The starting design was a nanobody directed against a toxin from Pseudomonadota.

Target sequence: MTGERLCILRLTSQAEADLEEIWLYGESEWSAAQADRYVDGLMAVLNLLCDMPGIARERMEFRPLVRIHPSGSHLIIYRMEEGGNLDVLRILGGCQNWRRLLEVLE

Starting nanobody: EVQLVESGGGLVQAGGSLRLSCAASGFTDNIYSMTWYRQAPGKEREWVAAINRNGYTLYADSVKGRFTISRDNSKNTVYLQMNSLKPEDTAVYYCNVLAYIGPGTYQSYWGQGTQVTVSS

Computed backbone of the complex, before any changes:
Amino acid sequence: MTGERLCILRLTSQAEADLEEIWLYGESEWSAAQADRYVDGLMAVLNLLCDMPGIARERMEFRPLVRIHPSGSHLIIYRMEEGGNLDVLRILGGCQNWRRLLEVLE
Amino acid sequence: EVQLVESGGGLVQAGGSLRLSCAASGFTDNIYSMTWYRQAPGKEREWVAAINRNGYTLYADSVKGRFTISRDNSKNTVYLQMNSLKPEDTAVYYCNVLAYIGPGTYQSYWGQGTQVTVSS
Repeated sequence: MTGERLCILRLTSQAEADLEEIWLYGESEWSAAQADRYVDGLMAVLNLLCDMPGIARERMEFRPLVRIHPSGSHLIIYRMEEGGNLDVLRILGGCQNWRRLLEVLE
Repeated sequence: EVQLVESGGGLVQAGGSLRLSCAASGFTDNIYSMTWYRQAPGKEREWVAAINRNGYTLYADSVKGRFTISRDNSKNTVYLQMNSLKPEDTAVYYCNVLAYIGPGTYQSYWGQGTQVTVSS
């Protein structure tokens, strides 16, 4: 077997909704092509986090414990699952009150 | 059987060009995107260029205008044309496939990498 499996990237229902909202906003403000390009950039960063999840430290102030990494004008909120899988919990705008939003998720 | 086969790396003088290829096989119409990454010694791996299933392309700022990603739609093969190469482009270049495997769920596959060395 070549092309060995290294990581499974999983988006929660909330993260999927976040991504859809980001795409719809980008499409309405610019174009479908630009929205696709921005979302592809987010997905490329998610791929990198899948390979190197420890780039961002665990944030001890939240429950569950999460890691936060920027991409474009957004913050990726994620955690590592046992077995090396990456769970993406939210993808939030940098201007949002993300601390309060994460407290609700806890 | 899933396979990612990279080729085209080598040694080139600054200002020169190289073309990398990545052939992906064993996927069943589930490729979300194909992406080139690179990693220089002692540095973090970084994405360079991506192309999604709809043909939209994305480039890191450091390579815009110099690198071009393209895809052969019939073969799941992606190319990275690298022009105006700089010593700073020296790195191992990795092909990555992100494949859709279920609702909200993607699987990442990495090639073994191909060395690109740009001498001054």

Residues are numbered sequentially along each chain, without an antibody numbering scheme. All structures and binding effects here were predicted from computer models, and none was measured.

The nanobody's CDR3 ran alongside a target strand, with G104, Y106 and S108 forming backbone hydrogen bonds to the target's L11, L9 and C7, respectively. Its framework residues Y37, R45 and W47 covered a target helix around A44 and L48, and R45 formed a salt bridge with the target's D51. CDR1 and CDR2 met that helix near D40.

## Mutant 1

The replacements were T to I at position 105 and Y to D at position 106, both in CDR3. T105 had rested on the target's R10, and Y106 on its L9, L11 and M43. The mutant scored far below the starting design and had no reliable pose. Putting a carboxylate against that hydrophobic patch was probably costly, though the two effects could not be separated.

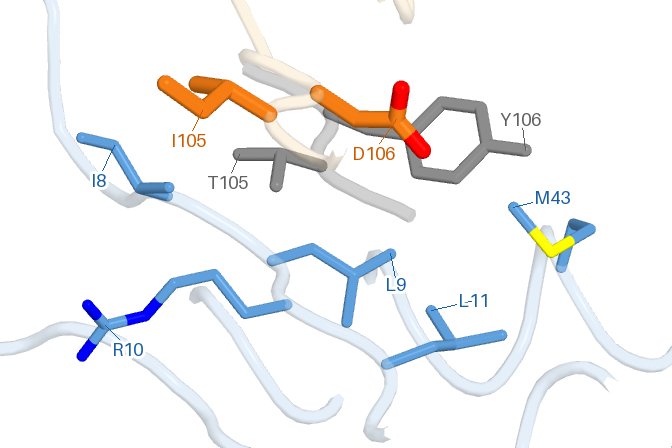
Y106D and T105I laid onto the earlier pose near target R10, L11 and M43, with old side chains gray, new ones orange and target residues blue. Here and below, any dashes link polar atoms that lie close in one sampled model; the text follows the consensus of the predictions, so the two can differ.

## Mutant 2

This mutant combined Y to V at position 32 in CDR1 with L to Y at position 98 in CDR3. Both old residues had touched the target's M43, with Y32 also hydrogen-bonding to its D40 and L98 reaching its L9. The calculation strongly disfavored the pair, and no dependable complex emerged. Valine may have left a gap, or tyrosine may have crowded the site.

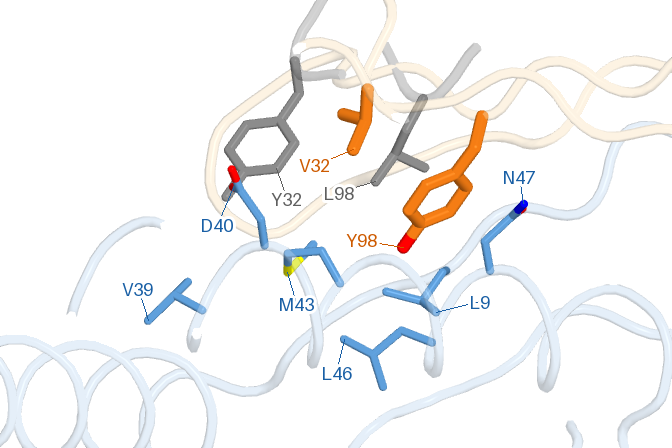
L98Y and Y32V, with target L9, D40 and M43.

## Mutant 3

N to I at position 54 in CDR2 accompanied S to L at position 108. N54 had grazed the target's D36, while S108 had hydrogen-bonded to its N47 and C7 backbone. Together they were predicted to be very damaging, and the binder's placement became uncertain. Leucine lacks serine's hydroxyl and needs more room, which made it the likelier cause.

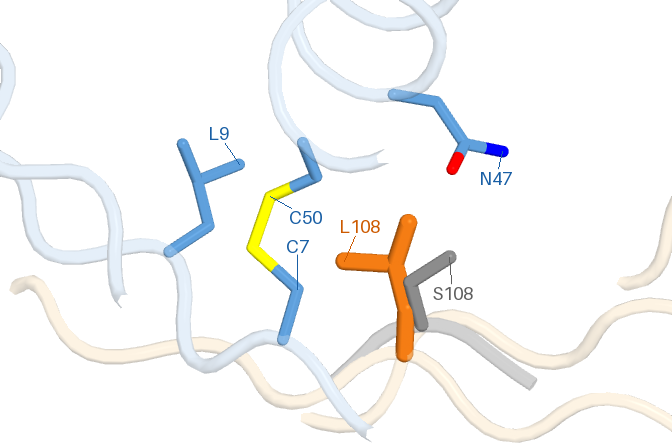
S108L beside target C7, N47 and C50.

## Mutant 4

The replacements were T to D at position 105, which had leaned on the target's R10, and Y to R at position 109, which had skimmed its R5. By the score, this mutant was far inferior. R109 formed a salt bridge with the target's E4 and touched L6, but D105 only brushed the strand. The binder's S108 lost its bond to N47, and L98 its contact with L9. Those losses may have outweighed the new charge pair.

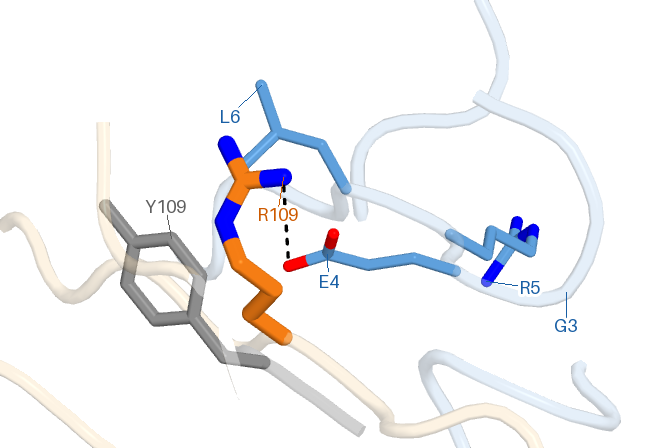
Y109R near target E4, R5 and L6.

## Mutant 5

The single replacement was Y to G at position 56 in CDR2, where the ring had lain against the target's A33 and D36. It was predicted to be helpful, and the mutant became the current lead. Glycine made no lasting contact, while the binder's Y109 gained packing on target L6 and N52 lost packing on D40. Removing the ring may have let the nanobody settle better along the strand.

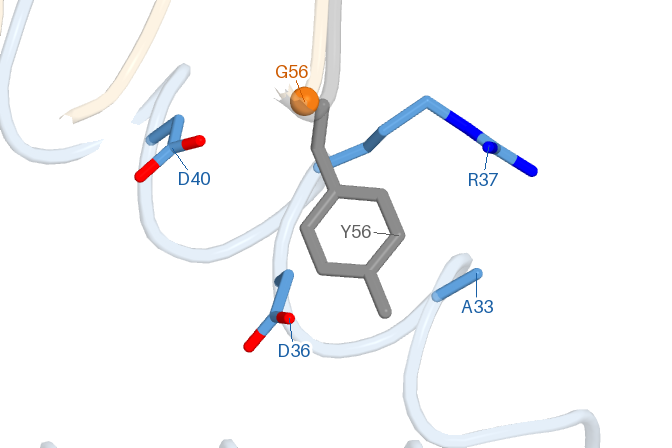
Y56G near target A33, D36 and R37.

## Mutant 6

P to Q at position 103 came with T to L at position 105. In the current lead, P103 had lightly touched the target's E16, and T105 its I8, L9 and R10. The calculation favored this mutant, which became the current lead. L105 packed against R10, Q103 found no steady partner, and the binder's L98 lost contact with L9. Either leucine's packing or a loop freed of proline could have been responsible.

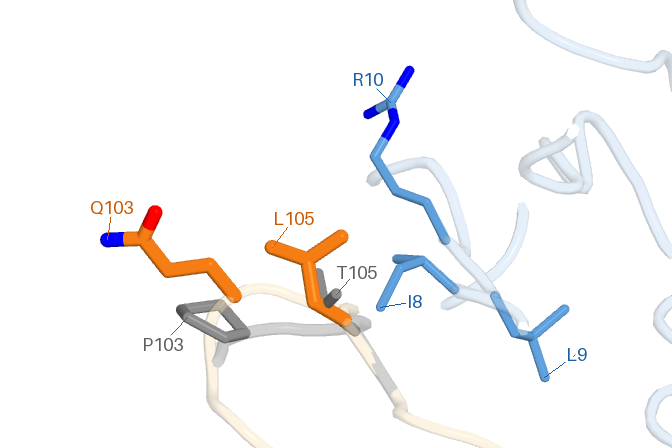
T105L and P103Q, with target I8, L9 and R10.

## Mutant 7

L to R at position 58 in CDR2 was paired with Y to S at position 106. L58 had packed against the target's R37 and D40, and Y106 against its L9, L11 and M43. The mutant fell far below the current lead in score, with no trustworthy pose. Serine could not cover the hydrophobic patch, and arginine may have been repelled by R37.

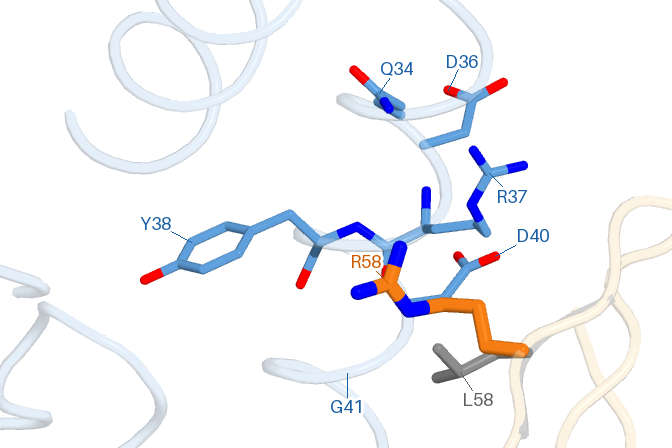
L58R laid onto the earlier pose near target R37 and D40.

## Mutant 8

The replacements were G to R at position 104 and L back to T at position 105. G104 had bonded backbone to backbone with the target's L11, and L105 had packed on its R10. This mutant scored above the current lead and took its place.

R104 kept the backbone bond, added another hydrogen bond to L11's backbone, and lay across the target's L11, T12, S13 and E16. T105 only grazed the strand. Arginine's reach plausibly outweighed the nearby like charge of R10, although it was not tested alone.

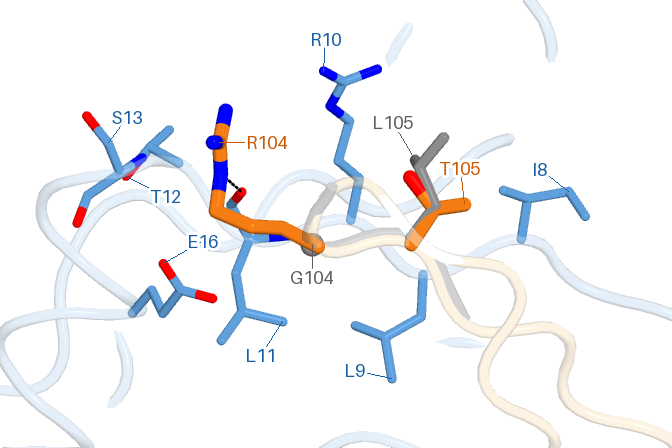
G104R and L105T beside target R10, L11, S13 and E16.

## Mutant 9

Y to I at position 32 joined Y to L at position 106. Both tyrosines had touched the target's M43, and Y106 also its L9 and L11. The pair was predicted to be very harmful, leaving the pose unresolved. Both new residues were hydrophobic, suggesting that at least one site needed tyrosine's size, shape or hydroxyl.

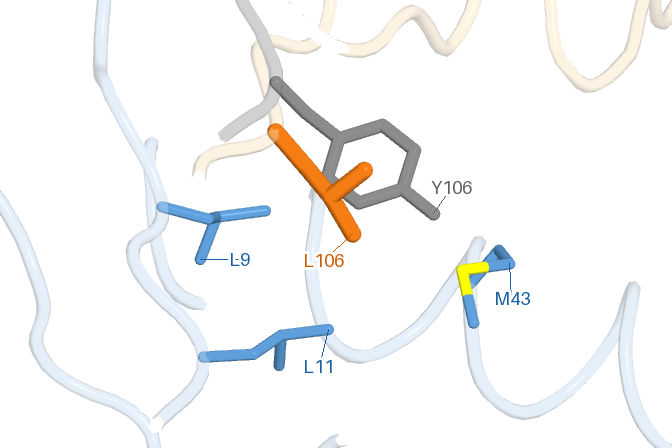
Y106L near target L9, L11 and M43.

## Mutant 10

This mutant carried R to V at position 104 and S to T at position 108. R104 had spanned the target's L11, T12, S13 and E16, and S108 had bonded to its C7 and N47. It was heavily disfavored by the calculation. Both backbone bonds survived, but V104 packed only on E16, and T108 pressed against N47 and C50 without serine's bond to N47. The binder's W110 also lost its backbone bond to target R5. Shorter reach and added branching may both have hurt.

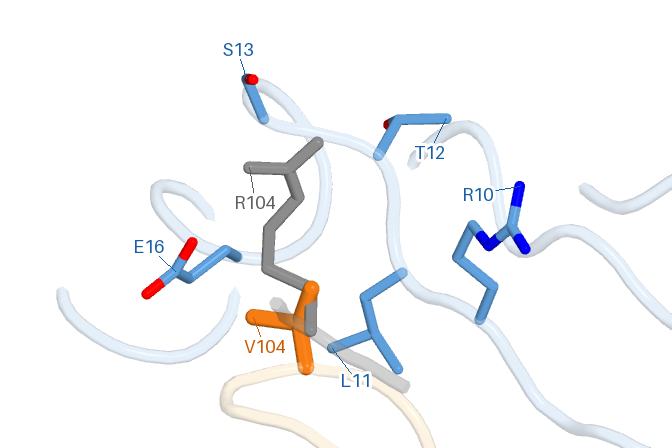
R104V near target L11, S13 and E16.

## Mutant 11

L to Q at position 58 came with S to D at position 108. L58 had rested on the target's D40, and S108 had bonded to its C7 and N47. The result was much inferior to the current lead by the score. The nanobody adopted another pose, with Q58 on the target's L48 and M52 and D108 in a salt bridge with its R67, close to the like-charged E58. Aspartate may have been unsuited to serine's original site.

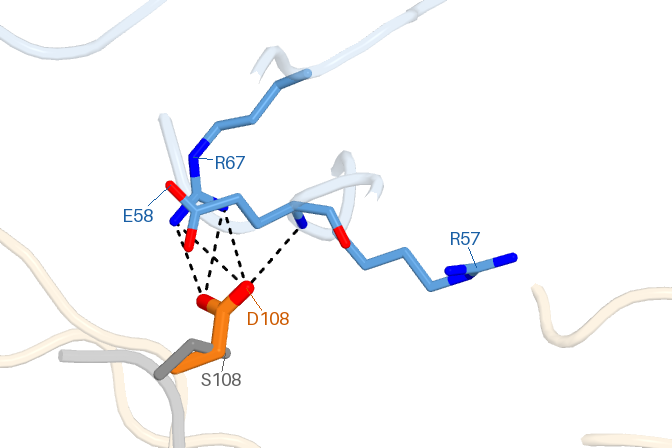
S108D near target R57, E58 and R67, with the old binder laid onto the new pose.

## Mutant 12

The replacements were T to R at position 105, which had brushed the target's I8, L9 and R10, and Q to N at position 107, which had packed on its L6. They were predicted to be severely damaging, and no convincing pose was found. Another positive charge near R10 could have been repelled, while the shorter asparagine might have missed L6.

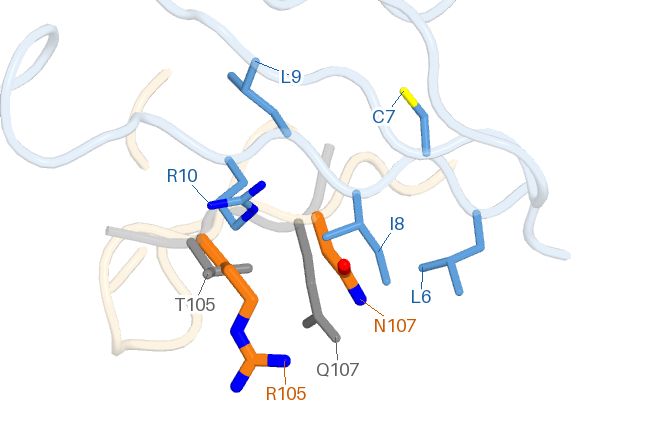
T105R and Q107N along target L6 to R10.

## Mutant 13

L to E at position 98 was combined with R to G at position 104. L98 had touched the target's M43, and R104 its L11, T12, S13 and E16. The mutant scored far below the current lead and lacked a reliable placement. Glycine had supported a pose in earlier designs, so a charge against hydrophobic M43 seemed the likelier disruption.

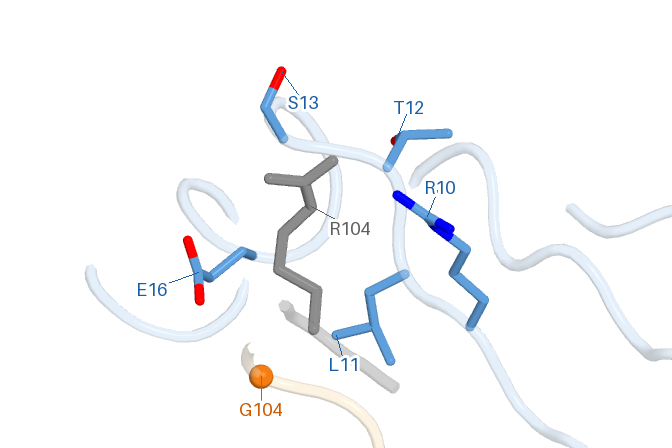
R104G laid onto the earlier pose near target L11, S13 and E16.

## Mutant 14

S to D at position 108 was tested alone, at the residue that had bonded to the target's C7 and N47. The calculation strongly disfavored it. The pose changed again, with D108 bonding to the target's E58 backbone and forming a salt bridge with R67. This replacement was thus enough to displace the modelled nanobody, probably because a carboxylate fitted poorly between the target's strand and helix.

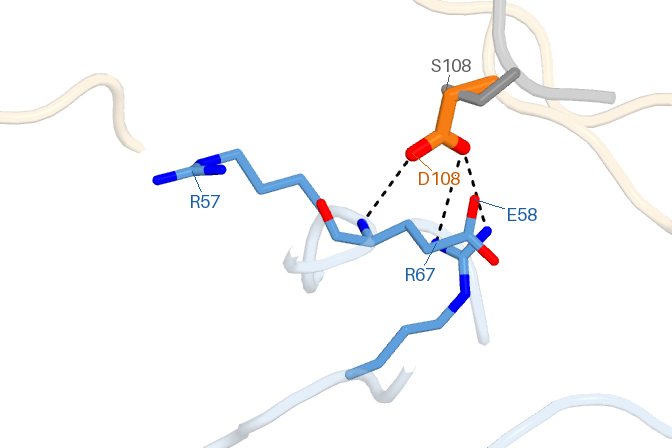
S108D beside target E58 and R67, with the old binder laid onto the new pose.

## Mutant 15

L to W at position 98 accompanied R to K at position 104. The leucine had contacted the target's M43, and the arginine its L11, T12, S13 and E16. The combination was predicted to be highly harmful. W98 reached the target's L9, M43, L46 and N47, while K104 bonded to S13 but no longer packed on L11 or T12. The binder's Y37 lost its bonds to A44 and N47 and its packing on L48, suggesting that tryptophan had wedged the framework away.

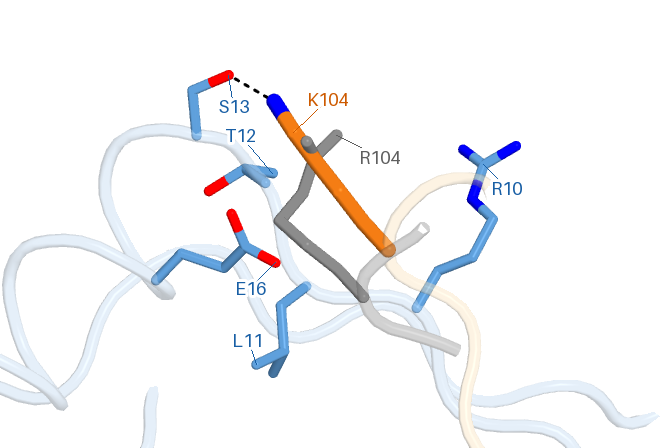
R104K near target L11, S13 and E16.

## Mutant 16

The only replacement was L to I at position 98, whose side chain had packed on the target's M43. The mutant scored far below the current lead. I98 still touched M43 and added N47, so the contacts did not explain the drop. Branching closer to the backbone may have fitted poorly.

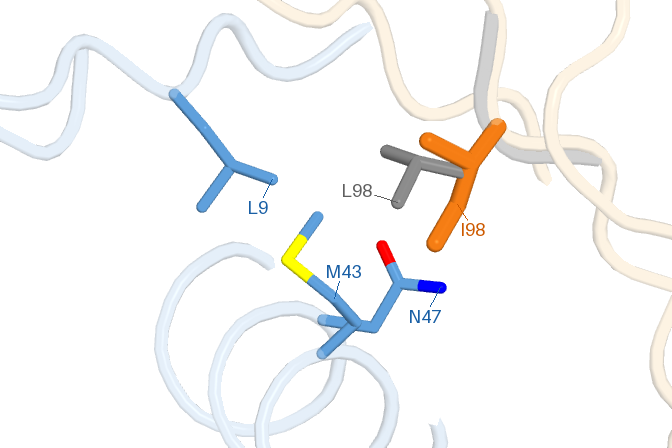
L98I beside target L9, M43 and N47.

## Mutant 17

T to S at position 105 removed a methyl group from a residue that had skimmed the target's I8, L9 and R10. It was inferior by the score. Serine made the same light contacts. The binder's L98 and I101 gained packing on L9 and I8, respectively, but W110 lost its bond to R5 and its packing on N47. Threonine's preference for an extended backbone may have helped align CDR3.

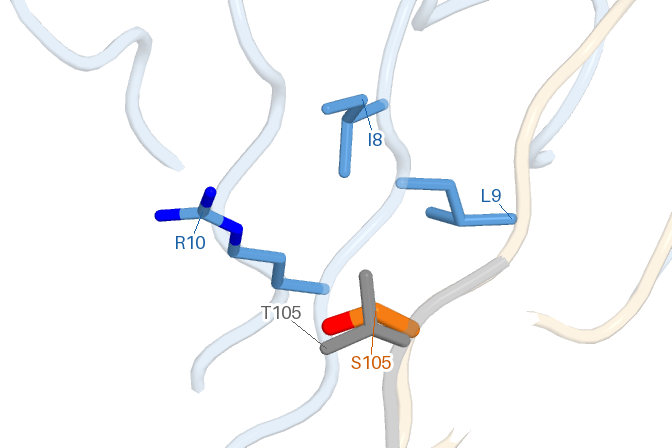
T105S near target I8, L9 and R10.

## Mutant 18

This mutant paired L to Y at position 98, which had touched the target's M43, with R to G at position 104, which had extended from its L11 to E16. The prediction was for severe damage, with no well-defined pose. Tyrosine may have been too bulky, compounding the loss of arginine's contacts.

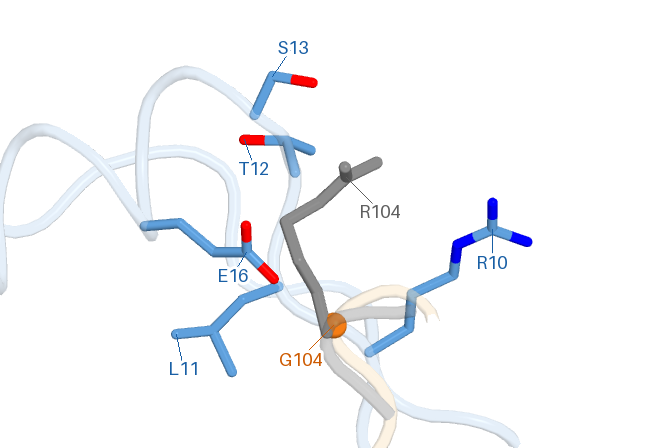
R104G with target R10, L11, S13 and E16.

## Mutant 19

Y to P at position 106 came with Y to F at position 109. Y106 had bonded to the backbone of target L9 and packed on L9, L11 and M43, while Y109 had touched target L6. The pair was strongly disfavored by the calculation, and the pose was uncertain. Proline lacks both the aromatic ring and a backbone NH for strand pairing, making it a likelier cause than the lost hydroxyl at 109.

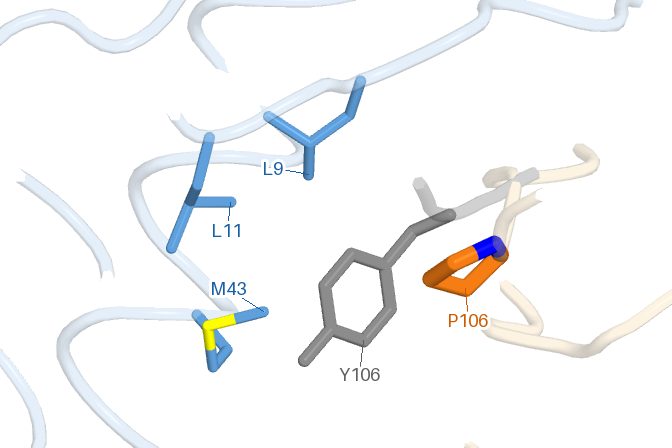
Y106P laid onto the earlier pose near target L9, L11 and M43.

## The best design and what the target favored

Mutant 8 was the best overall and scored far above the start, with a confidently predicted interface. It carried Y to G at position 56, P to Q at position 103 and G to R at position 104, with threonine restored at 105.

Its sequence: EVQLVESGGGLVQAGGSLRLSCAASGFTDNIYSMTWYRQAPGKEREWVAAINRNGGTLYADSVKGRFTISRDNSKNTVYLQMNSLKPEDTAVYYCNVLAYIGQRTYQSYWGQGTQVTVSS

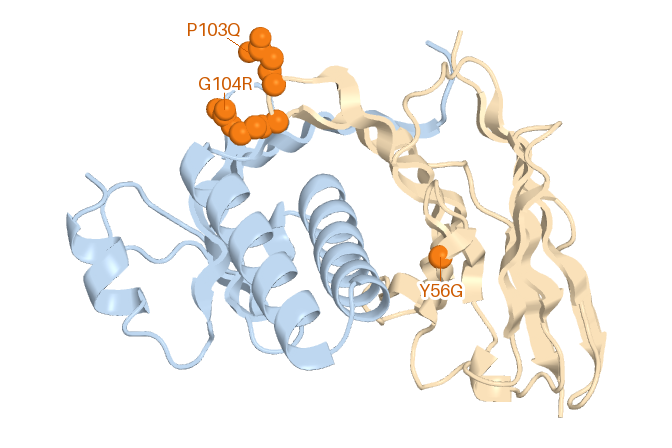
The whole final complex, with the target pale blue, the binder pale orange and side chains that differ from the start as orange spheres.

The predictions favored a CDR3 paired with the target strand, through backbone bonds from binder positions 104, 106, 108 and 110 to L11, L9, C7 and R5. They favored a long arginine at 104, an aromatic tyrosine at 106 over the hydrophobic patch, a small serine at 108 bonding to target N47, and leucine at 98 against target M43. Glycine beat tyrosine at 56, and threonine beat serine at 105. The evidence for 104 and 106 came only from paired replacements.

On the target helix, the best model retained binder Y32 against M43, N52 and L58 at D40, and N96 bonded to N47. The framework's Y37, R45 and W47 covered A44, L48 and D51, but were never varied.

The predictions argued against charge or extra bulk at 98 and 108, against even isoleucine at 98, and against giving up the ring at 106. New salt bridges and extra contacts did not compensate in mutants that lost the bonds to N47 or the original pose.